Target, a bacterial cytidine deaminase: MLEAARAALENAYSPYSSIRVAAAVLTGSGQIYAGCNIENSSYSLTICAERSCLFHALVHGEREFKAMAIITDSEQVTSPCGACRQVLAEFAPQMPIIFANPQGERLFSVDQLLPAQFTLQK

Starting nanobody, numbered sequentially rather than by an antibody scheme: QVKLQESGGGLVQPGESLTLSCAVSVRLSDFIILGWYRQAPGKQREMVASILLDEVMDYLDSVKGRFTVSRDNTKNTVKLQMNSLKPEDTAIYYCNAKGLDKGESYDYWGQGTQVTVSS

Structure prediction before any mutation:
Amino acid sequence: MLEAARAALENAYSPYSSIRVAAAVLTGSGQIYAGCNIENSSYSLTICAERSCLFHALVHGEREFKAMAIITDSEQVTSPCGACRQVLAEFAPQMPIIFANPQGERLFSVDQLLPAQFTLQK
Amino acid sequence: QVKLQESGGGLVQPGESLTLSCAVSVRLSDFIILGWYRQAPGKQREMVASILLDEVMDYLDSVKGRFTVSRDNTKNTVKLQMNSLKPEDTAIYYCNAKGLDKGESYDYWGQGTQVTVSS
């Protein structure tokens, strides 16, 4: 899984921040999908590695997710951003996340990163 | 109390093999990641090999094809088969287990075992 994320890291498009992030997800079918951050000069249009990774798997029909590894070469990035937490929580609220930066590796749960998740269904 | 105990280190010649073993005091299924790290004198500790959820193995690029990580769930052991050893592989090797309990991460380390590859 980390191997797939490292390969995707080389394809990150980050001309504005110079921060590269990649992710890989292990699905319920045993497949691994990868993604990387794709920045836009209109920053609100930037797609994070976590979302591009998850969407990659979703387009292939995957709906069960076992774990996600997220890697970055930046010491400043220590956890997923809030928008990515909301997207991850939609599909995999209990999934473990391995987050790695130059300082080390940390393990999170999606639902611990986004308590009181925004929902529309009640 | 979780206890990790490494064994199998030693002094070998270049090109030789060693098998490291890590005895874990609880079931291996209690962890999300099991693996091996190493630290050479004056170097940062680095991940050598890992097993995610008993499904996915990851390796440091410089050891890929030479090292194989495995686990035995019935004996609660994690193994590192090290083939074609090089002087650059000389380090203290640490067993590591990572998991989540109620959303809080935990991280257990062994005491380390010395591997020395001489000419």
């Amino acid at each position: 899984m980390l191997e797939a994320a490292r390969a995707a890291l080389e394809n990150a498009y980050s001309p504005y921040s110079s921060i590269r992030v990649a992710a890989a997800v292990l699905t319920g079918s045993g497949q691994i999908y990868a993604g990387c951050n794709i920045e836009n000069s209109s920053y609100s249009l930037t797609i994070c590695a976590e979302r591009s990774c998850l969407f990659h798997a979703l387009v292939h029909g995957e709906r069960e997710f076992k774990a996600m590894a997220i890697i970055t070469d930046s010491e400043q990035v220590t956890s997923p951003c809030g928008a990515c937490r909301q997207v991850l929580a939609e599909f995999a609220p209990q999934m473990p996340i391995i987050f790695a930066n130059p300082q080390g590796e940390r393990l999170f749960s999606v639902d611990q990163l986004l308590p009181a998740q925004f929902t529309l269904q009640k | 109390q979780v206890k990790l105990q490494e064994s199998g280190g030693g002094l070998v010649q270049p090109g030789e093999s060693l098998t490291l073993s890590c005895a874990v005091s609880v079931r291996l299924s209690d962890f999300i990641i099991l693996g091996w790290y190493r630290q050479a004198p004056g170097k940062q500790r680095e991940m050598v090999a890992s097993i995610l959820l008993d499904e996915v193995m990851d390796y440091l690029d410089s050891v890929k094809g030479r090292f194989t990580v495995s686990r035995d769930n019935t004996k609660n052991t994690v193994k590192l088969q090290m083939n074609s050893l090089k002087p650059e592989d000389t380090a203290i090797y640490y067993c590591n287990a990572k998991g989540l309990d109620k959303g809080e991460s935990y991280d257990y380390w062994g005491q380390g075992t010395q591997v020395t590859v001489s000419s």

Every structure and outcome here reflects a prediction model's view of the interface, and none was measured in the lab.

## Step 1: L100W

The binder's Leu100, in CDR3, packed against the target's Pro96, Leu107, Phe108 and Ser109. With L100W, the binder was predicted to engage less tightly than the baseline, the starting design. No reliable pose emerged, perhaps because the indole did not fit these surroundings.

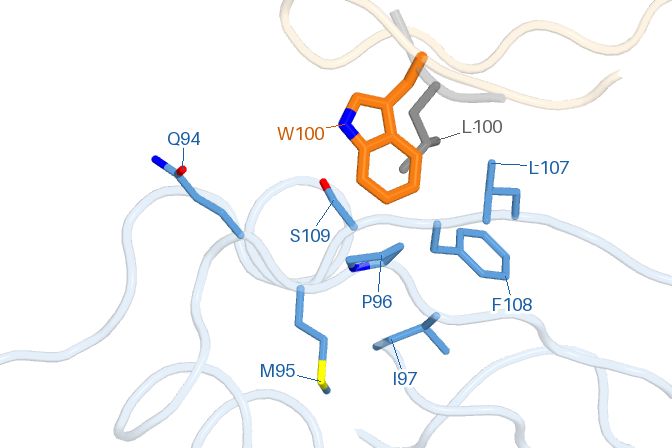
L100W near Pro96 and Leu107, with the old side chain gray, the new one orange and target residues blue. Each close-up shows one of several predicted models, with close polar atoms joined by dashes; the text goes by what most predictions agree on, which may be fewer bonds.

## Step 2: L52T, D58W

In CDR2, Leu52 lay against the target's Met1 and Ala67, while Asp58 hydrogen-bonded to the backbone of Met1 and Leu2. Predicted binding dropped sharply with this pair. The model could not place the binder confidently; losing either hydrophobic surface or a hydrogen-bond acceptor could have been responsible.

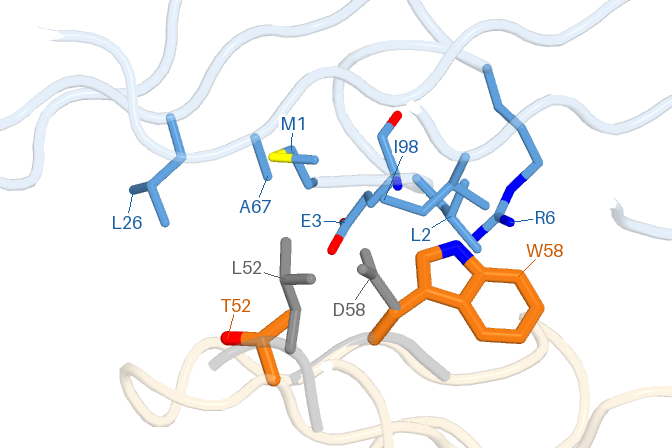
D58W and L52T near Met1, Leu2 and Ala67, overlaid on the earlier pose.

## Step 3: L100I

This mutation replaced Leu100, on the target's Pro96 and Leu107–Ser109, with its isomer. The computed effect was about neutral, and the baseline stayed. Ile100 touched the same residues, suggesting that either branching pattern fitted. Elsewhere, the binder's Ser105 gained a hydrogen bond to the Leu107 backbone, while its Lys64 approached the like-charged Arg6.

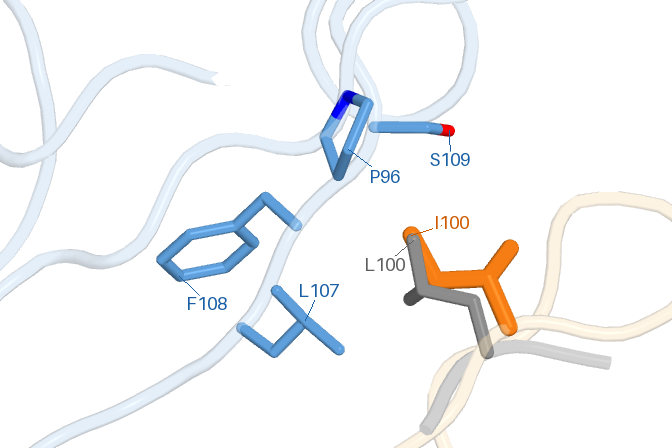
L100I beside Pro96, Leu107, Phe108 and Ser109.

## Step 4: L53I, V56I, G103F, S105I

Leu53 rested on the target's Lys66, and Val56 on its Met1, Leu26 and Ile32. Gly103 grazed Ser109 and Gln112, and Ser105 met Leu107. Predicted affinity was badly compromised. Added bulk may have crowded the interface, but without a trustworthy pose the cause remained unclear.

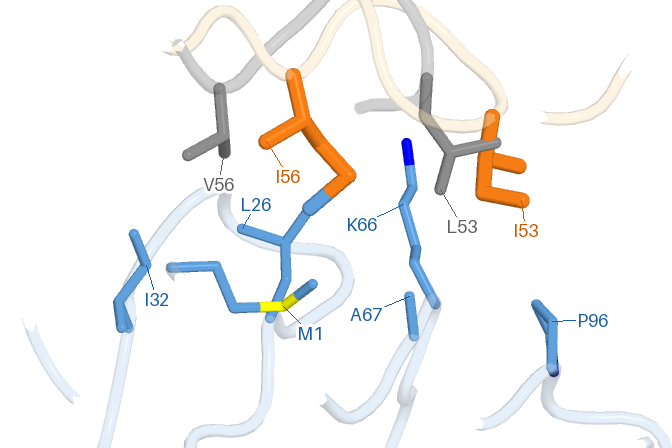
V56I and L53I near the target's Met1, Leu26, Ile32 and Lys66.

## Step 5: I33L, L100F, K102Y, S105K

Ile33, in CDR1, packed on the target's Ile98. Leu100 and Ser105 shared its Leu107, and Lys102 had no steady partner. Modelled binding suffered greatly, and no dependable pose remained to distinguish among the mutations.

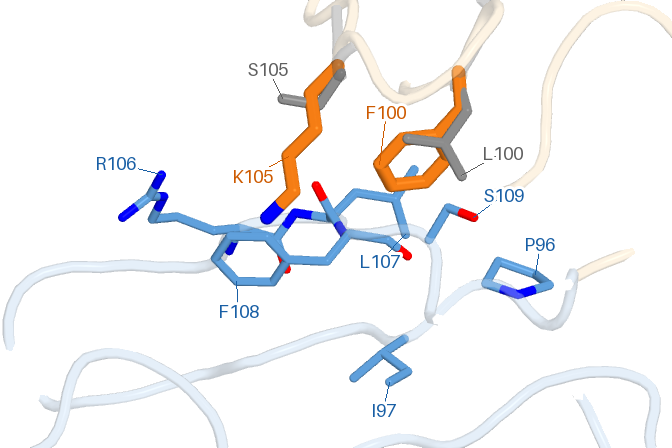
L100F and S105K near Pro96 and Leu107, superimposed on the earlier pose.

## Step 6: I32G, I33R, L52F, D58N

The binder's Ile32 covered Pro96 and Leu107, Ile33 met Ile98, and Leu52 and Asp58 held the target's N-terminus. This variant was predicted to engage far less tightly than the baseline. Its placement was uncertain, though stripping one hydrophobic side chain and charging its neighbor plausibly spoiled the CDR1 packing.

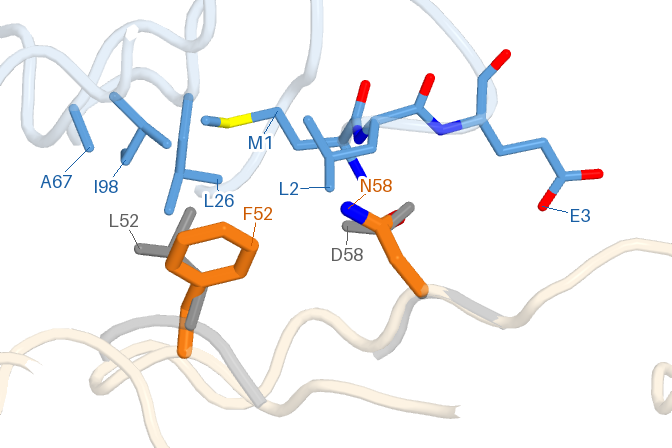
L52F and D58N near Met1, Leu2 and Ala67, laid onto the earlier pose.

## Step 7: I33Y, K98L, G99V, L100F

Ile33 sat on the target's Ile98 and Leu100 on its Pro96 patch. The binder's Lys98 and Gly99 brushed Leu107, with Lys98 also near Glu105. Computed binding fell steeply. No convincing pose formed, possibly because consecutive substitutions reshaped CDR3.

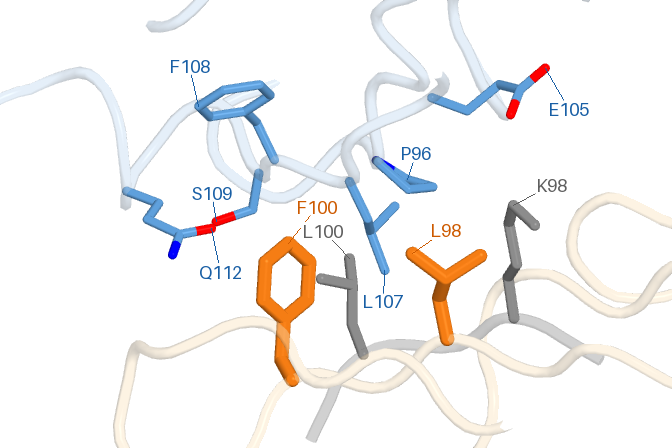
L100F and K98L near Pro96, Glu105 and Leu107.

## Step 8: V56H, Y59R, L100N

Val56 contacted the target's Met1, Leu26 and Ile32, Tyr59 skimmed Arg6, and Leu100 lay against Leu107 and its neighbors. The predicted effect was detrimental. The pose was unresolved, but polar groups probably suited these hydrophobic patches poorly, and Arg59 may have repelled Arg6.

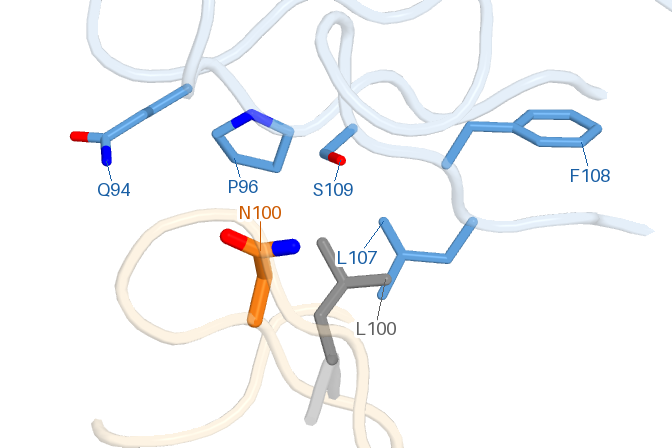
L100N beside Pro96, Leu107 and Phe108.

## Step 9: L52F, V56A, D58F, G103Y

Leu52, Val56 and Asp58 all touched the target's Met1, while Gly103 lay at the fringe near Ser109. Expected affinity was severely compromised, leaving no credible pose. Phenylalanine could not make Asp58's side-chain hydrogen bonds, which was one of several possible causes.

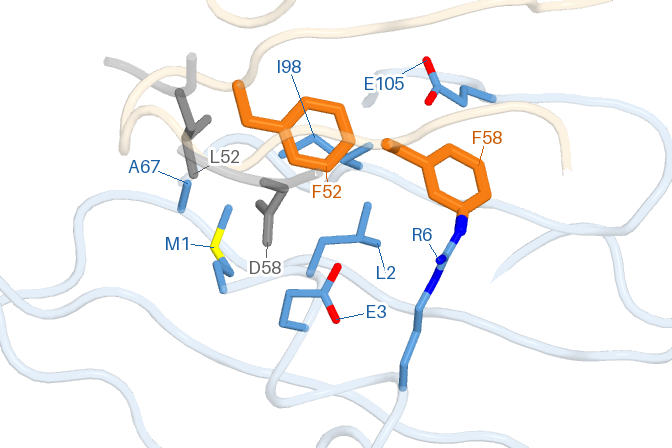
L52F and D58F near Met1, Leu2 and Ala67.

## Step 10: M57Y

Met57, in CDR2, had no steady contact with the target. With M57Y, predicted binding improved, and this became the baseline. Tyr57 packed on Leu2 and Ala69 and formed a backbone-to-backbone hydrogen bond with Leu2. The binder's Val56 paired similarly with Met1, and Asp58 gained a salt bridge to Arg6.

The ring probably seated CDR2 against the target's N-terminus, allowing the backbones to pair. That apparently outweighed losing the binder's Glu55 salt bridge to Lys66 and its Tyr37 hydrogen bond to Glu105.

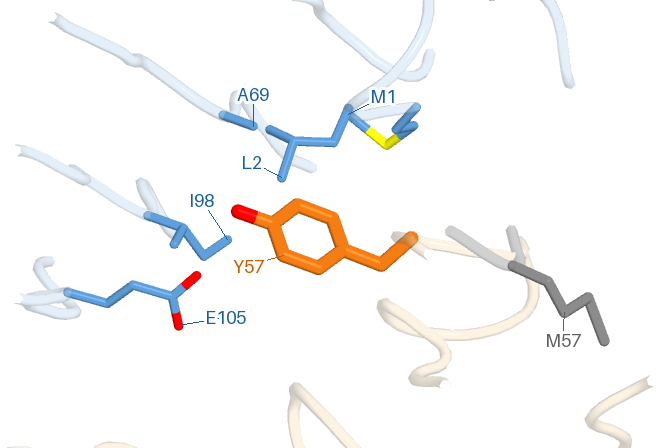
M57Y beside Met1, Leu2 and Ala69.

## Step 11: L100W

In the Tyr57 baseline, Leu100 packed on the target's Leu107, Phe108 and Ser109. The binder bearing L100W was predicted to engage far less tightly. Again there was no reliable pose, suggesting that Tyr57 alone did not help the interface accommodate tryptophan.

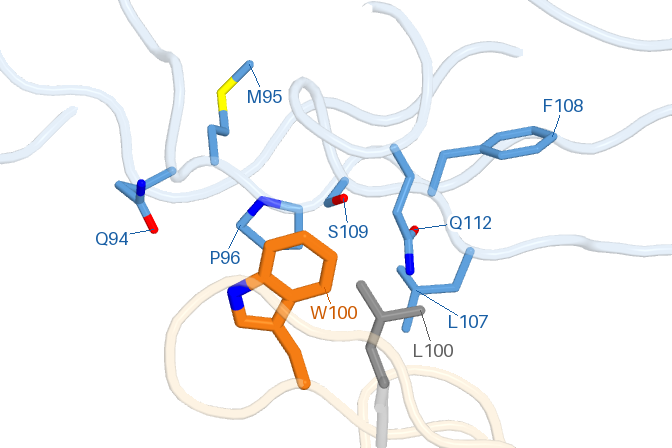
L100W near Pro96, Leu107, Phe108 and Ser109.

## Step 12: I33L, L53F, G99L, L100W

Ile33 met the target's Ile98, Leu53 its Lys66, and Leu100 its Leu107–Ser109 stretch, while Gly99 grazed Leu107. Predicted binding rose, and the whole set was carried forward. Trp100 reached Pro96 as well as that stretch, Phe53 added Leu26, and Tyr57 extended to Met1 and Ile98. Leu33 only brushed Ile98, and Leu99 had no steady partner.

Since L100W alone had twice lowered predicted binding, its companions probably changed how the indole sat, though which one mattered was not isolated.

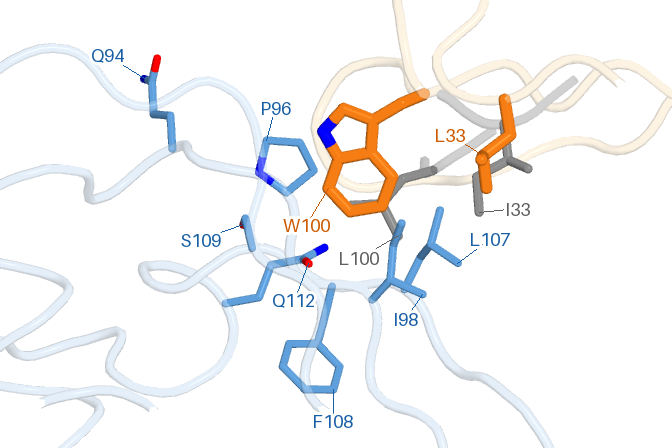
L100W and I33L near Pro96, Ile98 and Leu107.

## Step 13: L34V, L52I

Leu34 made no steady target contact, whereas Leu52 packed on Met1, Ala67 and Ile98. The modelled effect was favorable, and the pair joined the baseline. Val34 stayed off the interface, Ile52 kept only Met1, and the binder's Lys98 gained packing on Leu107. These contacts did not explain the improvement, although β-branched residues may have steadied the nanobody's strands.

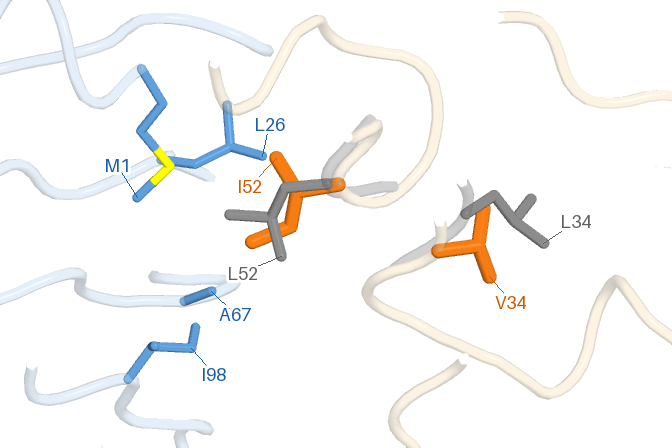
L52I and L34V with Met1, Ala67 and Ile98.

## Step 14: E55Y, K102N, S105G

Glu55 rested on the target's Leu26, Lys102 had no steady partner, and Ser105 packed on Leu107 and hydrogen-bonded to its backbone. Predicted affinity improved, making this the baseline. Tyr55 covered Leu26 and Gly30, a nonpolar surface that plausibly suited a ring better than a carboxylate. Asn102 remained free, Gly105 only grazed Leu107, and Trp100 left Ser109. The gain could not be assigned to any single mutation.

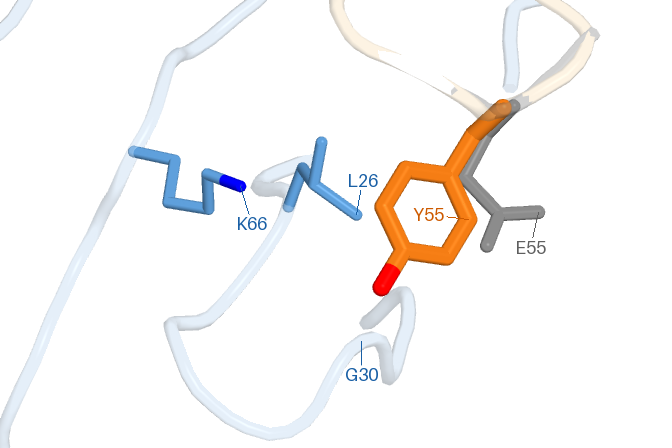
E55Y beside Leu26, Gly30 and Lys66.

## Step 15: K98R, G103E, Y106W, D107N

The binder's Lys98 formed a salt bridge with Glu105, and the Gly103 backbone hydrogen-bonded to Ser109. Lys98 and Asp107 packed on the target's Leu107, which Tyr106 brushed. Computed binding suffered heavily.

Arg98 kept the salt bridge but left Leu107, as did Trp106 and Asn107, and Glu103 merely skimmed Gln112. Trp100 lost Ile98 and its hydrogen bond to the Phe108 backbone, and Tyr37 lost a hydrogen bond it had regained with Glu105. CDR3 had probably shifted, at a cost that new packing on Ala67, Ile98 and Phe108 did not offset.

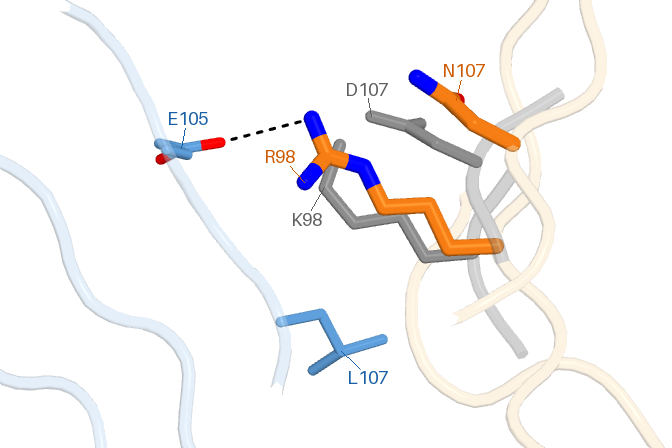
K98R and D107N near the target's Glu105 and Leu107.

## Step 16: F53Y

Phe53 lay against the target's Lys66. With F53Y, the binder was predicted to engage about as tightly as the baseline, which was retained. Tyr53 added Leu26 packing and a hydrogen bond to the Lys66 backbone, perhaps only repaying the cost of taking its hydroxyl out of water.

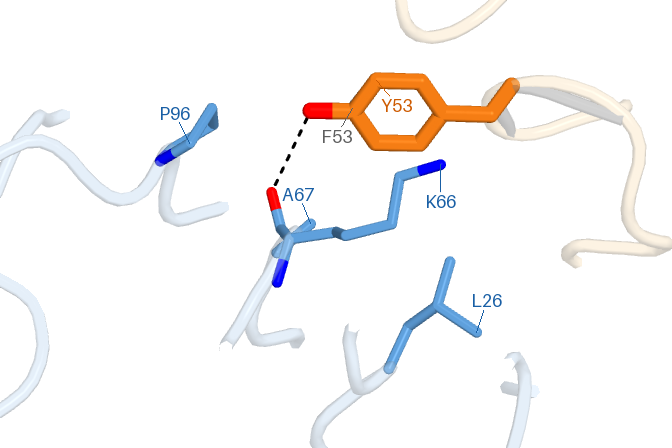
F53Y beside Leu26 and Lys66.

## Step 17: L33I, Y57W, D58E, G105Y

Leu33 touched the target's Ile98, and Gly105 grazed Leu107. Tyr57 paired with the Met1 and Leu2 backbone and packed on Ala69, while Asp58 bridged to Arg6. Predicted binding dropped steeply, with no dependable pose. Enlarging both CDR2 residues may have disturbed the backbone pairing, though the other mutations could have contributed.

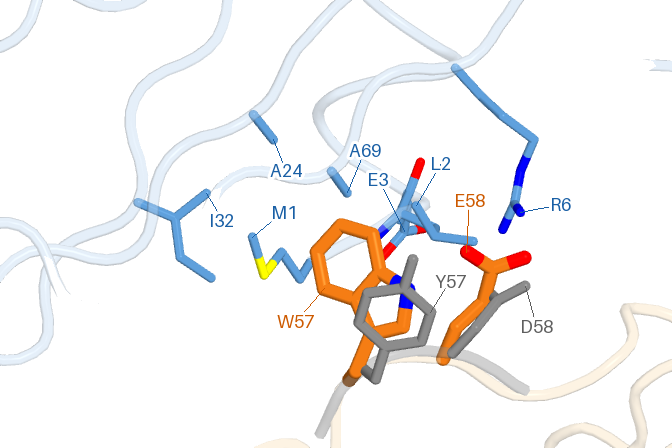
Y57W and D58E near Met1, Leu2, Arg6 and Ala69, overlaid on the earlier pose.

## Step 18: F53Q, Y55L, Y59Q

Phe53 packed on the target's Lys66, Tyr55 covered Leu26 and Gly30, and Tyr59 skimmed Arg6. The computed effect was detrimental, so the baseline stood. Gln53 touched Leu26 and Lys66, Leu55 moved to the target's Ile32, and Gln59 had no steady contact. Ile52 gained Leu26, but the binder's Ile32 lost Pro96. Removing the rings probably loosened this edge of the interface.

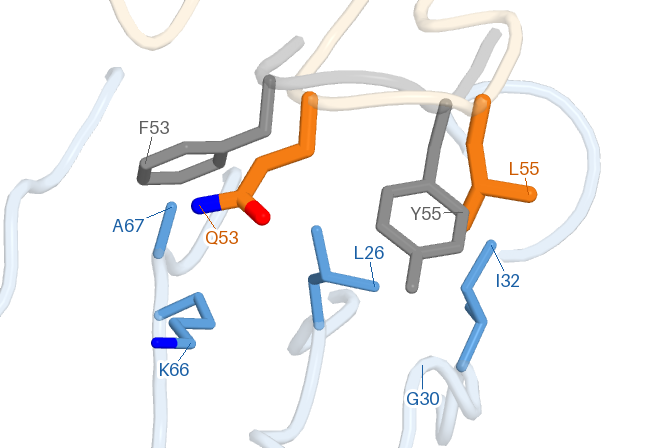
Y55L and F53Q near the target's Leu26, Gly30, Ile32 and Lys66.

## What the target wants

The best design, from step 14, had a confidently modelled interface and far better predicted binding than the start: QVKLQESGGGLVQPGESLTLSCAVSVRLSDFILVGWYRQAPGKQREMVASIIFDYVYDYLDSVKGRFTVSRDNTKNTVKLQMNSLKPEDTAIYYCNAKLWDNGEGYDYWGQGTQVTVSS

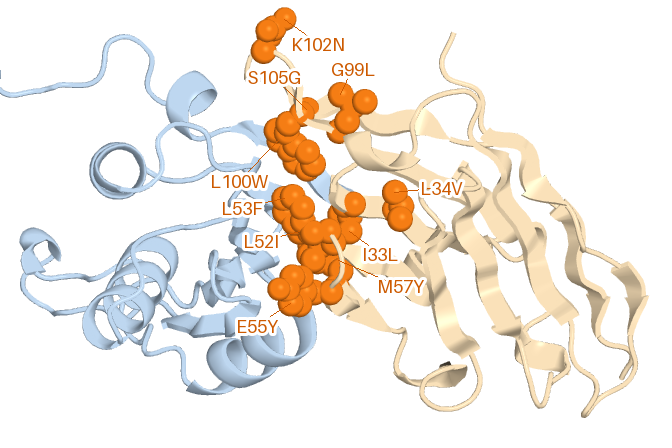
The final complex, with the target pale blue, the binder pale orange and side chains differing from the start as orange spheres.

The predictions favored a CDR2 that paired with the target's Met1 and Leu2 backbone through Val56 and Tyr57. Tyrosine at 57, which also packed on Ala69, was the only improvement traced to a single mutation. Nearby, the favored designs had an aliphatic residue at 52 against Met1, phenylalanine or tyrosine at 53 against Lys66, and tyrosine at 55 over Leu26 and Gly30.

The target's Pro96, Ile98 and Leu107 favored hydrophobic partners, supplied by the binder's Ile32, Leu33 and Trp100, with tryptophan succeeding only alongside other changes. Complementary charges bordered these patches: the binder's Asp58, Lys64 and Lys98 met Arg6, Glu3 and Glu105, respectively. The binder's Tyr37 and Gly103 added hydrogen bonds to Glu105 and Ser109.

The predictions argued against introducing Trp100 alone. They also disfavored replacing Val56, Asp58, Lys98 or Gly103, or putting polar residues at 33 and 100, although those changes were tested only in combinations.